Point mutations in a nanobody against an iron-molybdenum cofactor biosynthesis domain

The target is a dinitrogenase iron-molybdenum cofactor biosynthesis domain-containing protein from Campylobacterota.

Target sequence: MIIVFPTTKDEGLGAKRGAHFGKANYYTVITVEDSVVKDVAIHKNPGHVTGACSDAVNNIQSLGADVLIVGGIGGEPLKKFLAIGIDVYFDDKNEILEDSLRAFLAGNVAKINPNHTCSHK

Starting nanobody, numbered sequentially along the chain: EVQLVESGGGVVQPGGSLRLSCAASGFSISIVYMYWYRQAAGIERELIASISSSGRTDYVDSVKGRFTISRDNSENTMYLQMNSLRAEDTGLYYCAATYRVFPNPNDESDIDYWGQGTLVTVSS

Predicted starting complex, target first:
């Protein structure tokens, strides 16, 4: 499973998570099998010359993501992720990547559905 | 090749201090849980301190307030500061690391890498 976290710094599993999936300084890409970390890759977010959410969605797809874990996302990019087979989960409780990864693997982080979100943009 | 190499052991009087180092090579300590274990003669090796990838620490009661585990990702090294040393602290000190997200440090089969150990002797 390939799990992508938007993060503020290049600090591995100790990195602070970014609030918005498209504006974080980095994407930290974690390969996990049977709750064992197999690989951690940290990519600078290339930025957005257009500001379109499609650029951010394409950037995350290119990382090979199966799962995206965010602190916030709008309805339009969420629909685009679901359309390309990327599951999106919401975590506004765990600031540090390691804590969010543990919560996700423990089943304590909820998957977002566009029809059930309380905030859209 | 992956290695963990302990250093800083030695002979010290009761009440003294030592600082142990665990230098890692072949992997980044930023993605593992790390531990210090100790083994006195005739006793099974025991966990004494742990540090997570994000810097969260835990200690067994016998060392709380006297020992401090820490890490420096830029040097790829973990440390154990040992203060107020007692004769009962004498033993071989091992560092260890695991890639498990939910490690059980009391199950040594969860450990992926072990150091060779460094000897600490507390005697008058």
């Amino acid at each position: 499973m390939i799990i992508v976290f938007p993060t503020t710094k290049d600090e591995g599993l100790g990195a602070k998570r970014g609030a918005h999936f498209g504006k974080a300084n980095y994407y930290t890409v974690i390969t996990v099998e049977d709750s064992v970390v197999k690989d951690v890759a940290i990519h600078k977010n290339p930025g957005h010359v257009t500001g379109a959410c499609s650029d951010a969605v394409n950037n995350i797809q290119s990382l090979g993501a199966d799962v995206l874990i965010v602190g916030g996302i709008g309805g339009e990019p969420l629909k685009k992720f679901l359309a390309i087979g990327i599951d999106v989960y919401f975590d506004d409780k765990n600031e540090i990547l390691e804590d969010s990864l543990r919560a996700f693997l423990a089943g304590n982080v909820a998957k977002i559905n566009p029809n059930h979100t309380c905030s859209h943009k | 090749e992956v290695q963990l190499v302990e250093s800083g052991g030695g002979v010290v009087q009761p009440g003294g201090s030592l600082r142990l180092s665990c230098a890692a090579s072949g992997f980044s300590i930023s993605i593992v849980y790390m531990y210090w274990y100790r083994q006195a003669a005739g006793i099974e090796r025991e966990l004494i301190a742990s540090i997570s990838s994000s810097g969260r620490t835990d200690y067994v009661d016998s060392v709380k307030g006297r020992f401090t585990i820490s890490r420096d990702n830029s040097e790829n090294t973990m440390y154990l500061q040992m203060n107020s040393l007692r004769a009962e602290d004498t033993g071989l000190y091992y560092c260890a690391a695991t890639y498990r997200v939910f490690p059980n440090p009391n199950d040594e089969s969860d450990i992926d890498y072990w150091g060779q150990g460094t000897l600490v002797t507390v005697s008058s």

Every effect comes from comparing predicted complexes, so structures and outcomes alike are computed rather than measured.

1. Would you expect Ser53Ile, in the binder's CDR2, to destabilise the complex? Result: Yes, the complex is predicted to be less stable. Ser53 rests against target Leu13 and hydrogen-bonds to target Glu98 through both backbone and side chain. Isoleucine has no hydroxyl to offer, but this design cannot be placed reliably on the target, so the cause is uncertain.

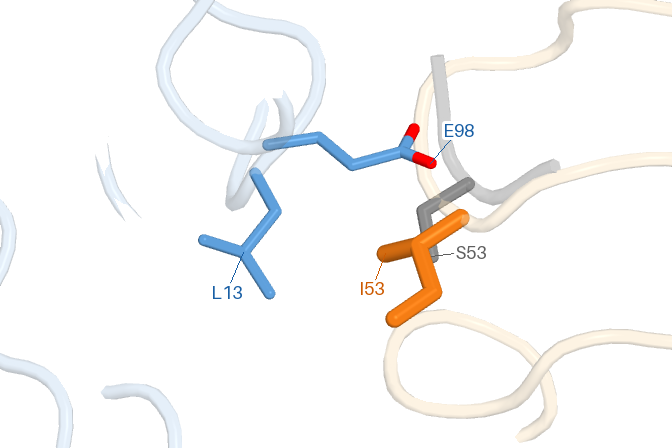
Ser53Ile beside target Leu13 and Glu98, with the old side chain in gray, the new one in orange and target residues in blue. In every panel, a dashed line is a polar contact in that particular model; the text follows the consensus of the predictions, so the two can differ.

2. Could Arg56Asn, also in CDR2, cost the binder some of its grip? Result: Yes, the predicted grip loosens sharply. Arg56 forms a salt bridge with target Asp99, which the shorter, neutral asparagine cannot reproduce. No dependable binding arrangement emerges, plausibly because that charge pair is gone.

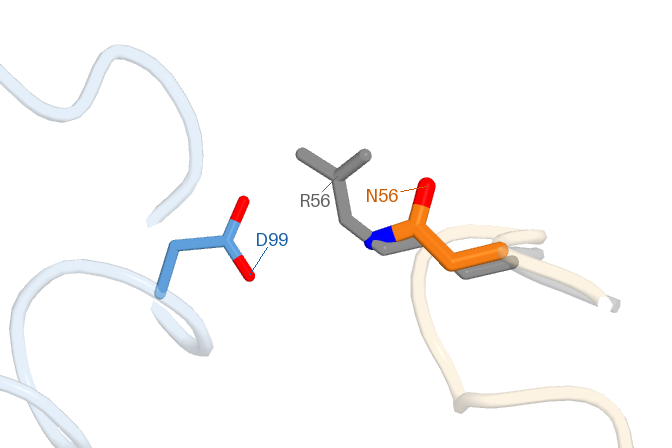
Arg56Asn with target Asp99.

3. Were the binder to carry Ser53Phe, how would it fare against the incumbent, which is still the starting design? Result: It is predicted to fare better, and becomes the incumbent. The phenylalanine lies against target Leu13, Val37 and Glu98. Covering this largely nonpolar patch apparently outweighs losing the serine hydroxyl, along with the contacts that binder Ser30 and Ile31 made with Leu13. Since isoleucine does worse here, the ring's shape or reach probably matters as well as its hydrophobicity.

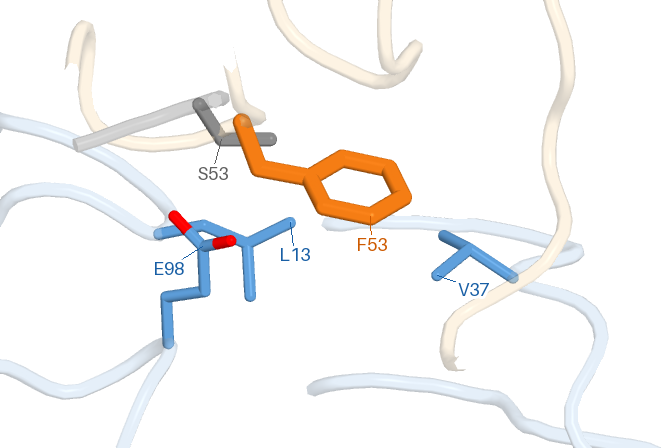
Ser53Phe with target Leu13, Val37 and Glu98.

4. Is binding enhanced by Phe102Tyr, in the binder's CDR3? Result: No, predicted binding is greatly diminished. Binder Phe102 nestles against target Ser35 and the helix residues Arg102 and Leu105. The added hydroxyl may be hard to accommodate there, though the modelled complex is too uncertain to show this.

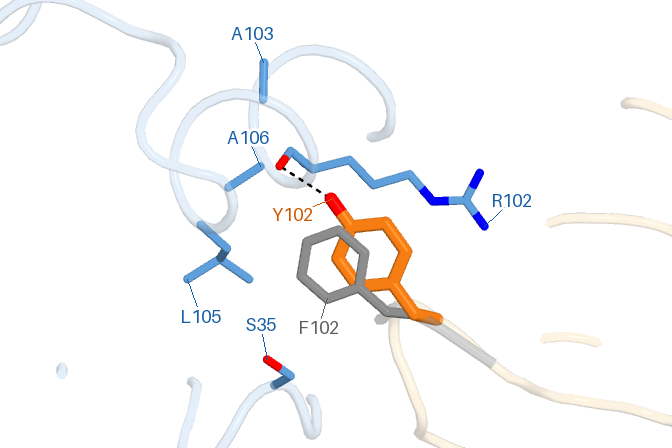
Phe102Tyr with target Ser35, Arg102, Ala103, Leu105 and Ala106.

5. Would you expect Arg56Ser to destabilise the complex? Result: Yes, the prediction is a much less stable complex. The salt bridge to target Asp99 disappears, and serine finds no lasting contact in its place. Together with the asparagine design, this suggests that the position needs length and positive charge.

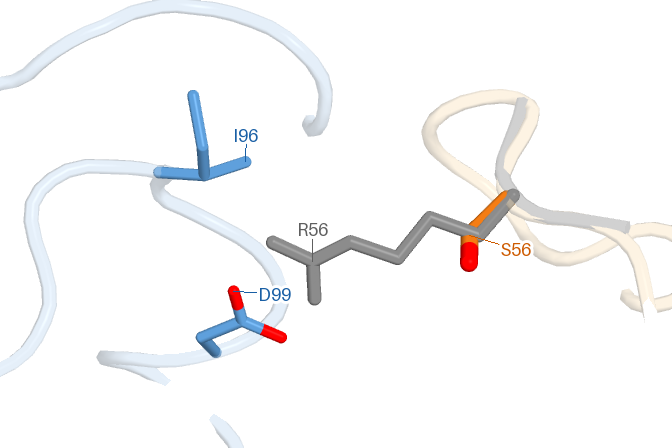
Arg56Ser with target Ile96 and Asp99.

6. Could Tyr99Arg, in CDR3, cost the binder some of its grip? Result: No, the modelled grip tightens, and the mutation joins Ser53Phe in the incumbent. Arginine keeps the tyrosine's backbone hydrogen bond to Val37, on a target strand, and also leans on neighbouring Val36. Binder Ile31 gains contact with target Val37 and Asp39. The extra packing seems to outweigh having a positive charge near target Lys38.

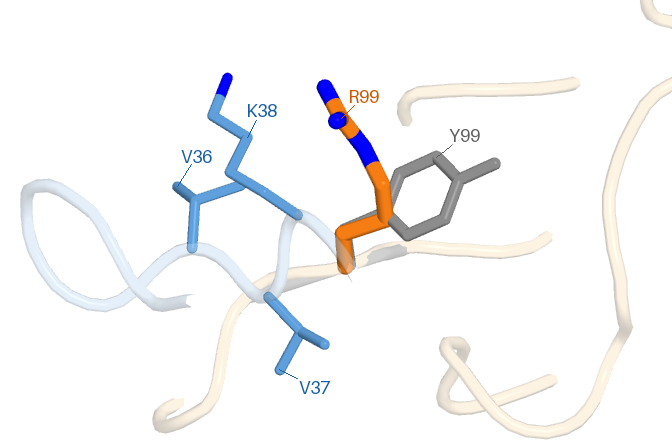
Tyr99Arg with target Val36, Val37 and Lys38.

7. Were the binder to carry Arg99Ile, how would it fare relative to the incumbent? Result: It is predicted to fare far worse. Where arginine holds on to target Val36 and Val37, isoleucine yields no trustworthy placement of the binder. A side chain that branches close to the backbone may interfere with pairing along the strand.

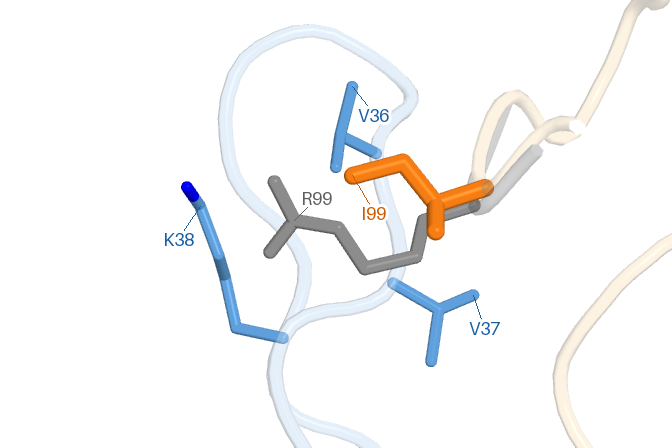
Arg99Ile with target Val36, Val37 and Lys38.

8. Is binding enhanced by the Arg99Lys variant? Result: No, computed binding is diminished. Lysine preserves the positive charge and the backbone bond to target Val37, but loses the contact with Val36. Arginine's advantage therefore probably lies in how its longer, flat-ended side chain packs, more than in charge alone.

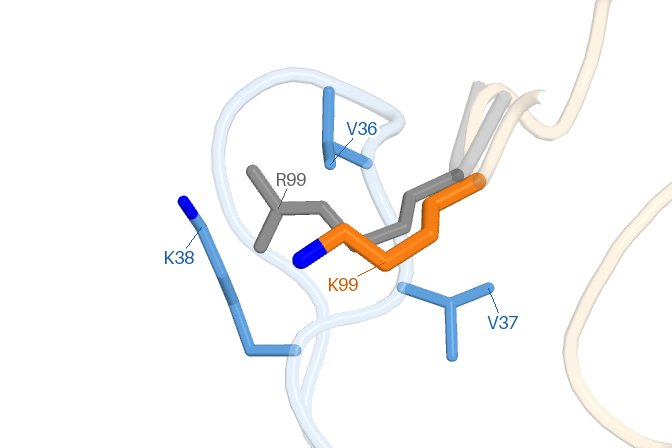
Arg99Lys with target Val36, Val37 and Lys38.

9. Would you expect Ser54Tyr, in CDR2, to destabilise the complex? Result: Yes, predicted stability falls steeply. Tyrosine reaches target Gly14 and Ile96 and keeps both the packing and the backbone bond with Glu98. However, the serine's side-chain hydrogen bond to Glu98 is lost, and binder Ile31 parts from target Asp39. A small, well-placed hydroxyl appears to be worth more here than added surface.

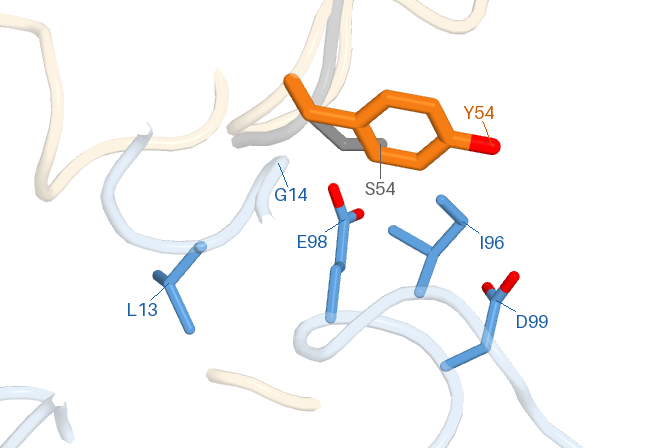
Ser54Tyr with target Leu13, Gly14, Ile96, Glu98 and Asp99.

10. Could Val101Trp, in CDR3, cost the binder some of its grip? Result: Yes, the grip is expected to loosen greatly. The valine fits among target Ser35, Leu101, Arg102 and Leu105, while its backbone hydrogen-bonds to Ser35 and Arg102. Tryptophan gives no convincing complex and is probably too bulky for this niche.

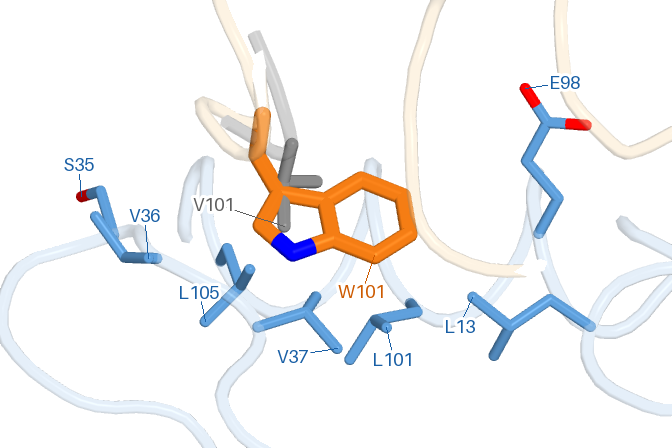
Val101Trp with target Leu13, Ser35, Val36, Val37, Glu98, Leu101 and Leu105.

11. Were the binder to carry Ser52Arg in CDR2, how would it compare with the incumbent? Result: It comes out far worse in the prediction. Serine hydrogen-bonds to target Glu98, whereas arginine forms salt bridges with both Glu98 and Asp99, and binder Tyr33 gains hydrogen bonds to target Glu98 and Arg102. Yet the new charge sits near that same Arg102, binder Ile31 and Phe53 lose touch with target Val37, and Ile31 also leaves Asp39. Repulsion and disturbed packing may cost more than the polar contacts return.

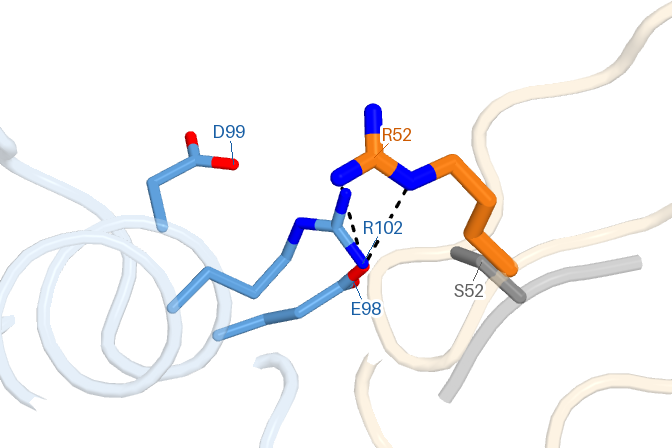
Ser52Arg with target Glu98, Asp99 and Arg102.

12. Is binding enhanced by the Arg99Val variant? Result: No, predicted binding is much weaker. The binder's position becomes uncertain, so nothing shows whether the contacts with target Val36 and Val37 survive. Valine shares isoleucine's early branch, which supports the idea that this shape suits the strand poorly.

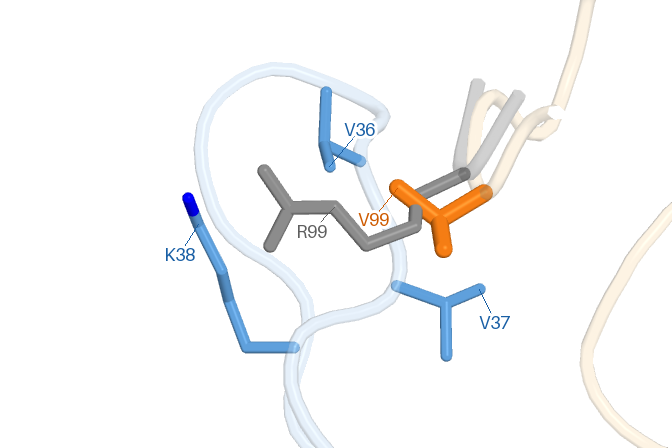
Arg99Val with target Val36, Val37 and Lys38.

13. Would you expect Tyr33Ile, in CDR1, to destabilise the complex? Result: No, the complex is predicted to be more stable, and the mutation is carried forward in the new incumbent. Tyrosine only grazes target Glu98, and isoleucine merely brushes target Arg102. Meanwhile, binder Phe53 loses a backbone hydrogen bond to Glu98, and binder Val101 loses contact with target Leu101. These contacts do not explain the gain.

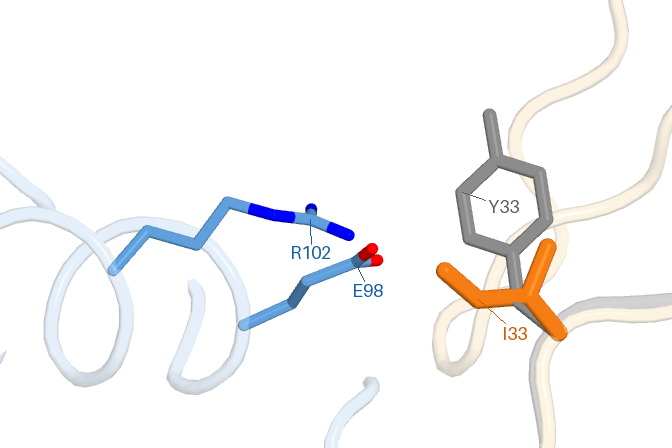
Tyr33Ile with target Glu98 and Arg102.

14. Could Phe102Met cost the binder some of its grip? Result: Yes, the computed grip loosens. Methionine still touches target Arg102 and Leu105 but no longer meets Ser35. Binder Val101 trades packing against target Ser35 for Leu101, and binder Ile31 loses target Val37 and Asp39. A flexible chain seems to fill this site less well than the ring.

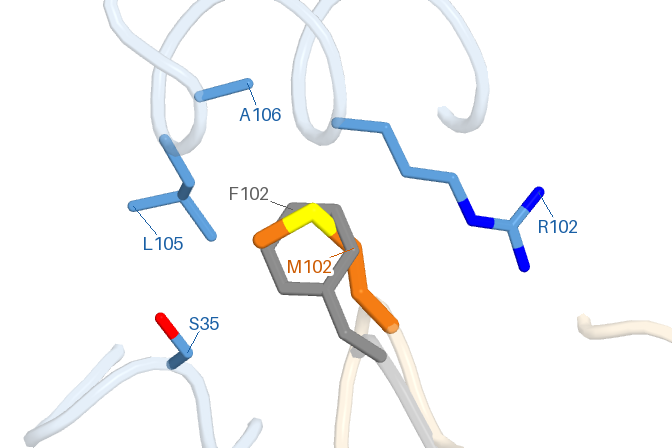
Phe102Met with target Ser35, Arg102, Leu105 and Ala106.

15. Were the binder to carry Phe102Glu, how would it fare relative to the incumbent? Result: It is expected to fare worse. Glutamate makes a salt bridge with target Arg102 but gives up the ring's packing against Ser35, Arg102 and Leu105, and binder Ile31 loses target Asp39. The charge pair apparently cannot make up for the nonpolar contact.

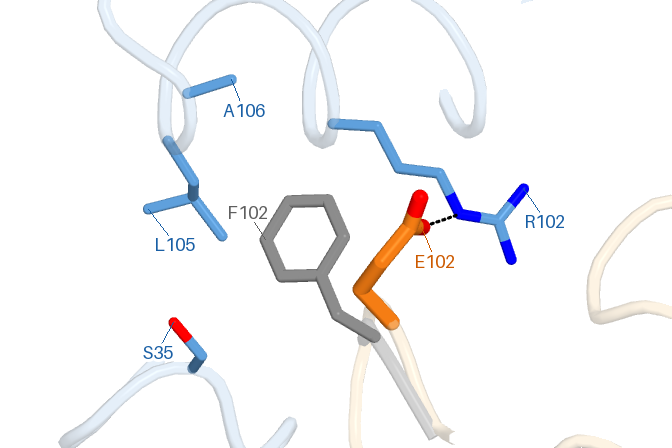
Phe102Glu with target Ser35, Arg102, Leu105 and Ala106.

The best overall is design 13, which combines Tyr33Ile, Ser53Phe and Tyr99Arg. It is predicted to bind far better than the starting nanobody, and its interface is modelled with confidence.

Final sequence: EVQLVESGGGVVQPGGSLRLSCAASGFSISIVIMYWYRQAAGIERELIASISFSGRTDYVDSVKGRFTISRDNSENTMYLQMNSLRAEDTGLYYCAATRRVFPNPNDESDIDYWGQGTLVTVSS

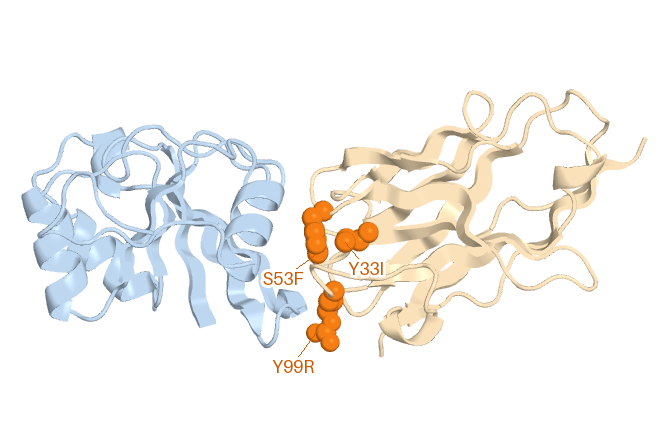
The whole final complex, with the target in pale blue, the binder in pale orange and the side chains of Ile33, Phe53 and Arg99 as orange spheres.

What does this target want from a binder? At its acidic helix residues Glu98 and Asp99, the predictions favor small hydrogen-bonding serines at binder positions 52 and 54 and a salt-bridging arginine at 56. An aromatic ring at 53 covers target Leu13 and Val37. Along the target strand, they favor arginine at binder position 99, lying on Val36 with its backbone bonded to Val37, while binder Ile31 meets Val37, Asp39 and Val40. Between target Ser35 and the helix face bearing Arg102 and Leu105, they favor a compact valine at binder position 101 and phenylalanine at 102. Isoleucine is preferred to tyrosine at 33, despite making little contact.

The predictions argue against bulky residues at binder positions 52, 54 and 101, short neutral ones at 56, and early-branching ones at 53 and 99. Even the conservative choices of lysine at 99 and tyrosine at 102 are disfavored, as are new salt bridges that come at the expense of existing packing.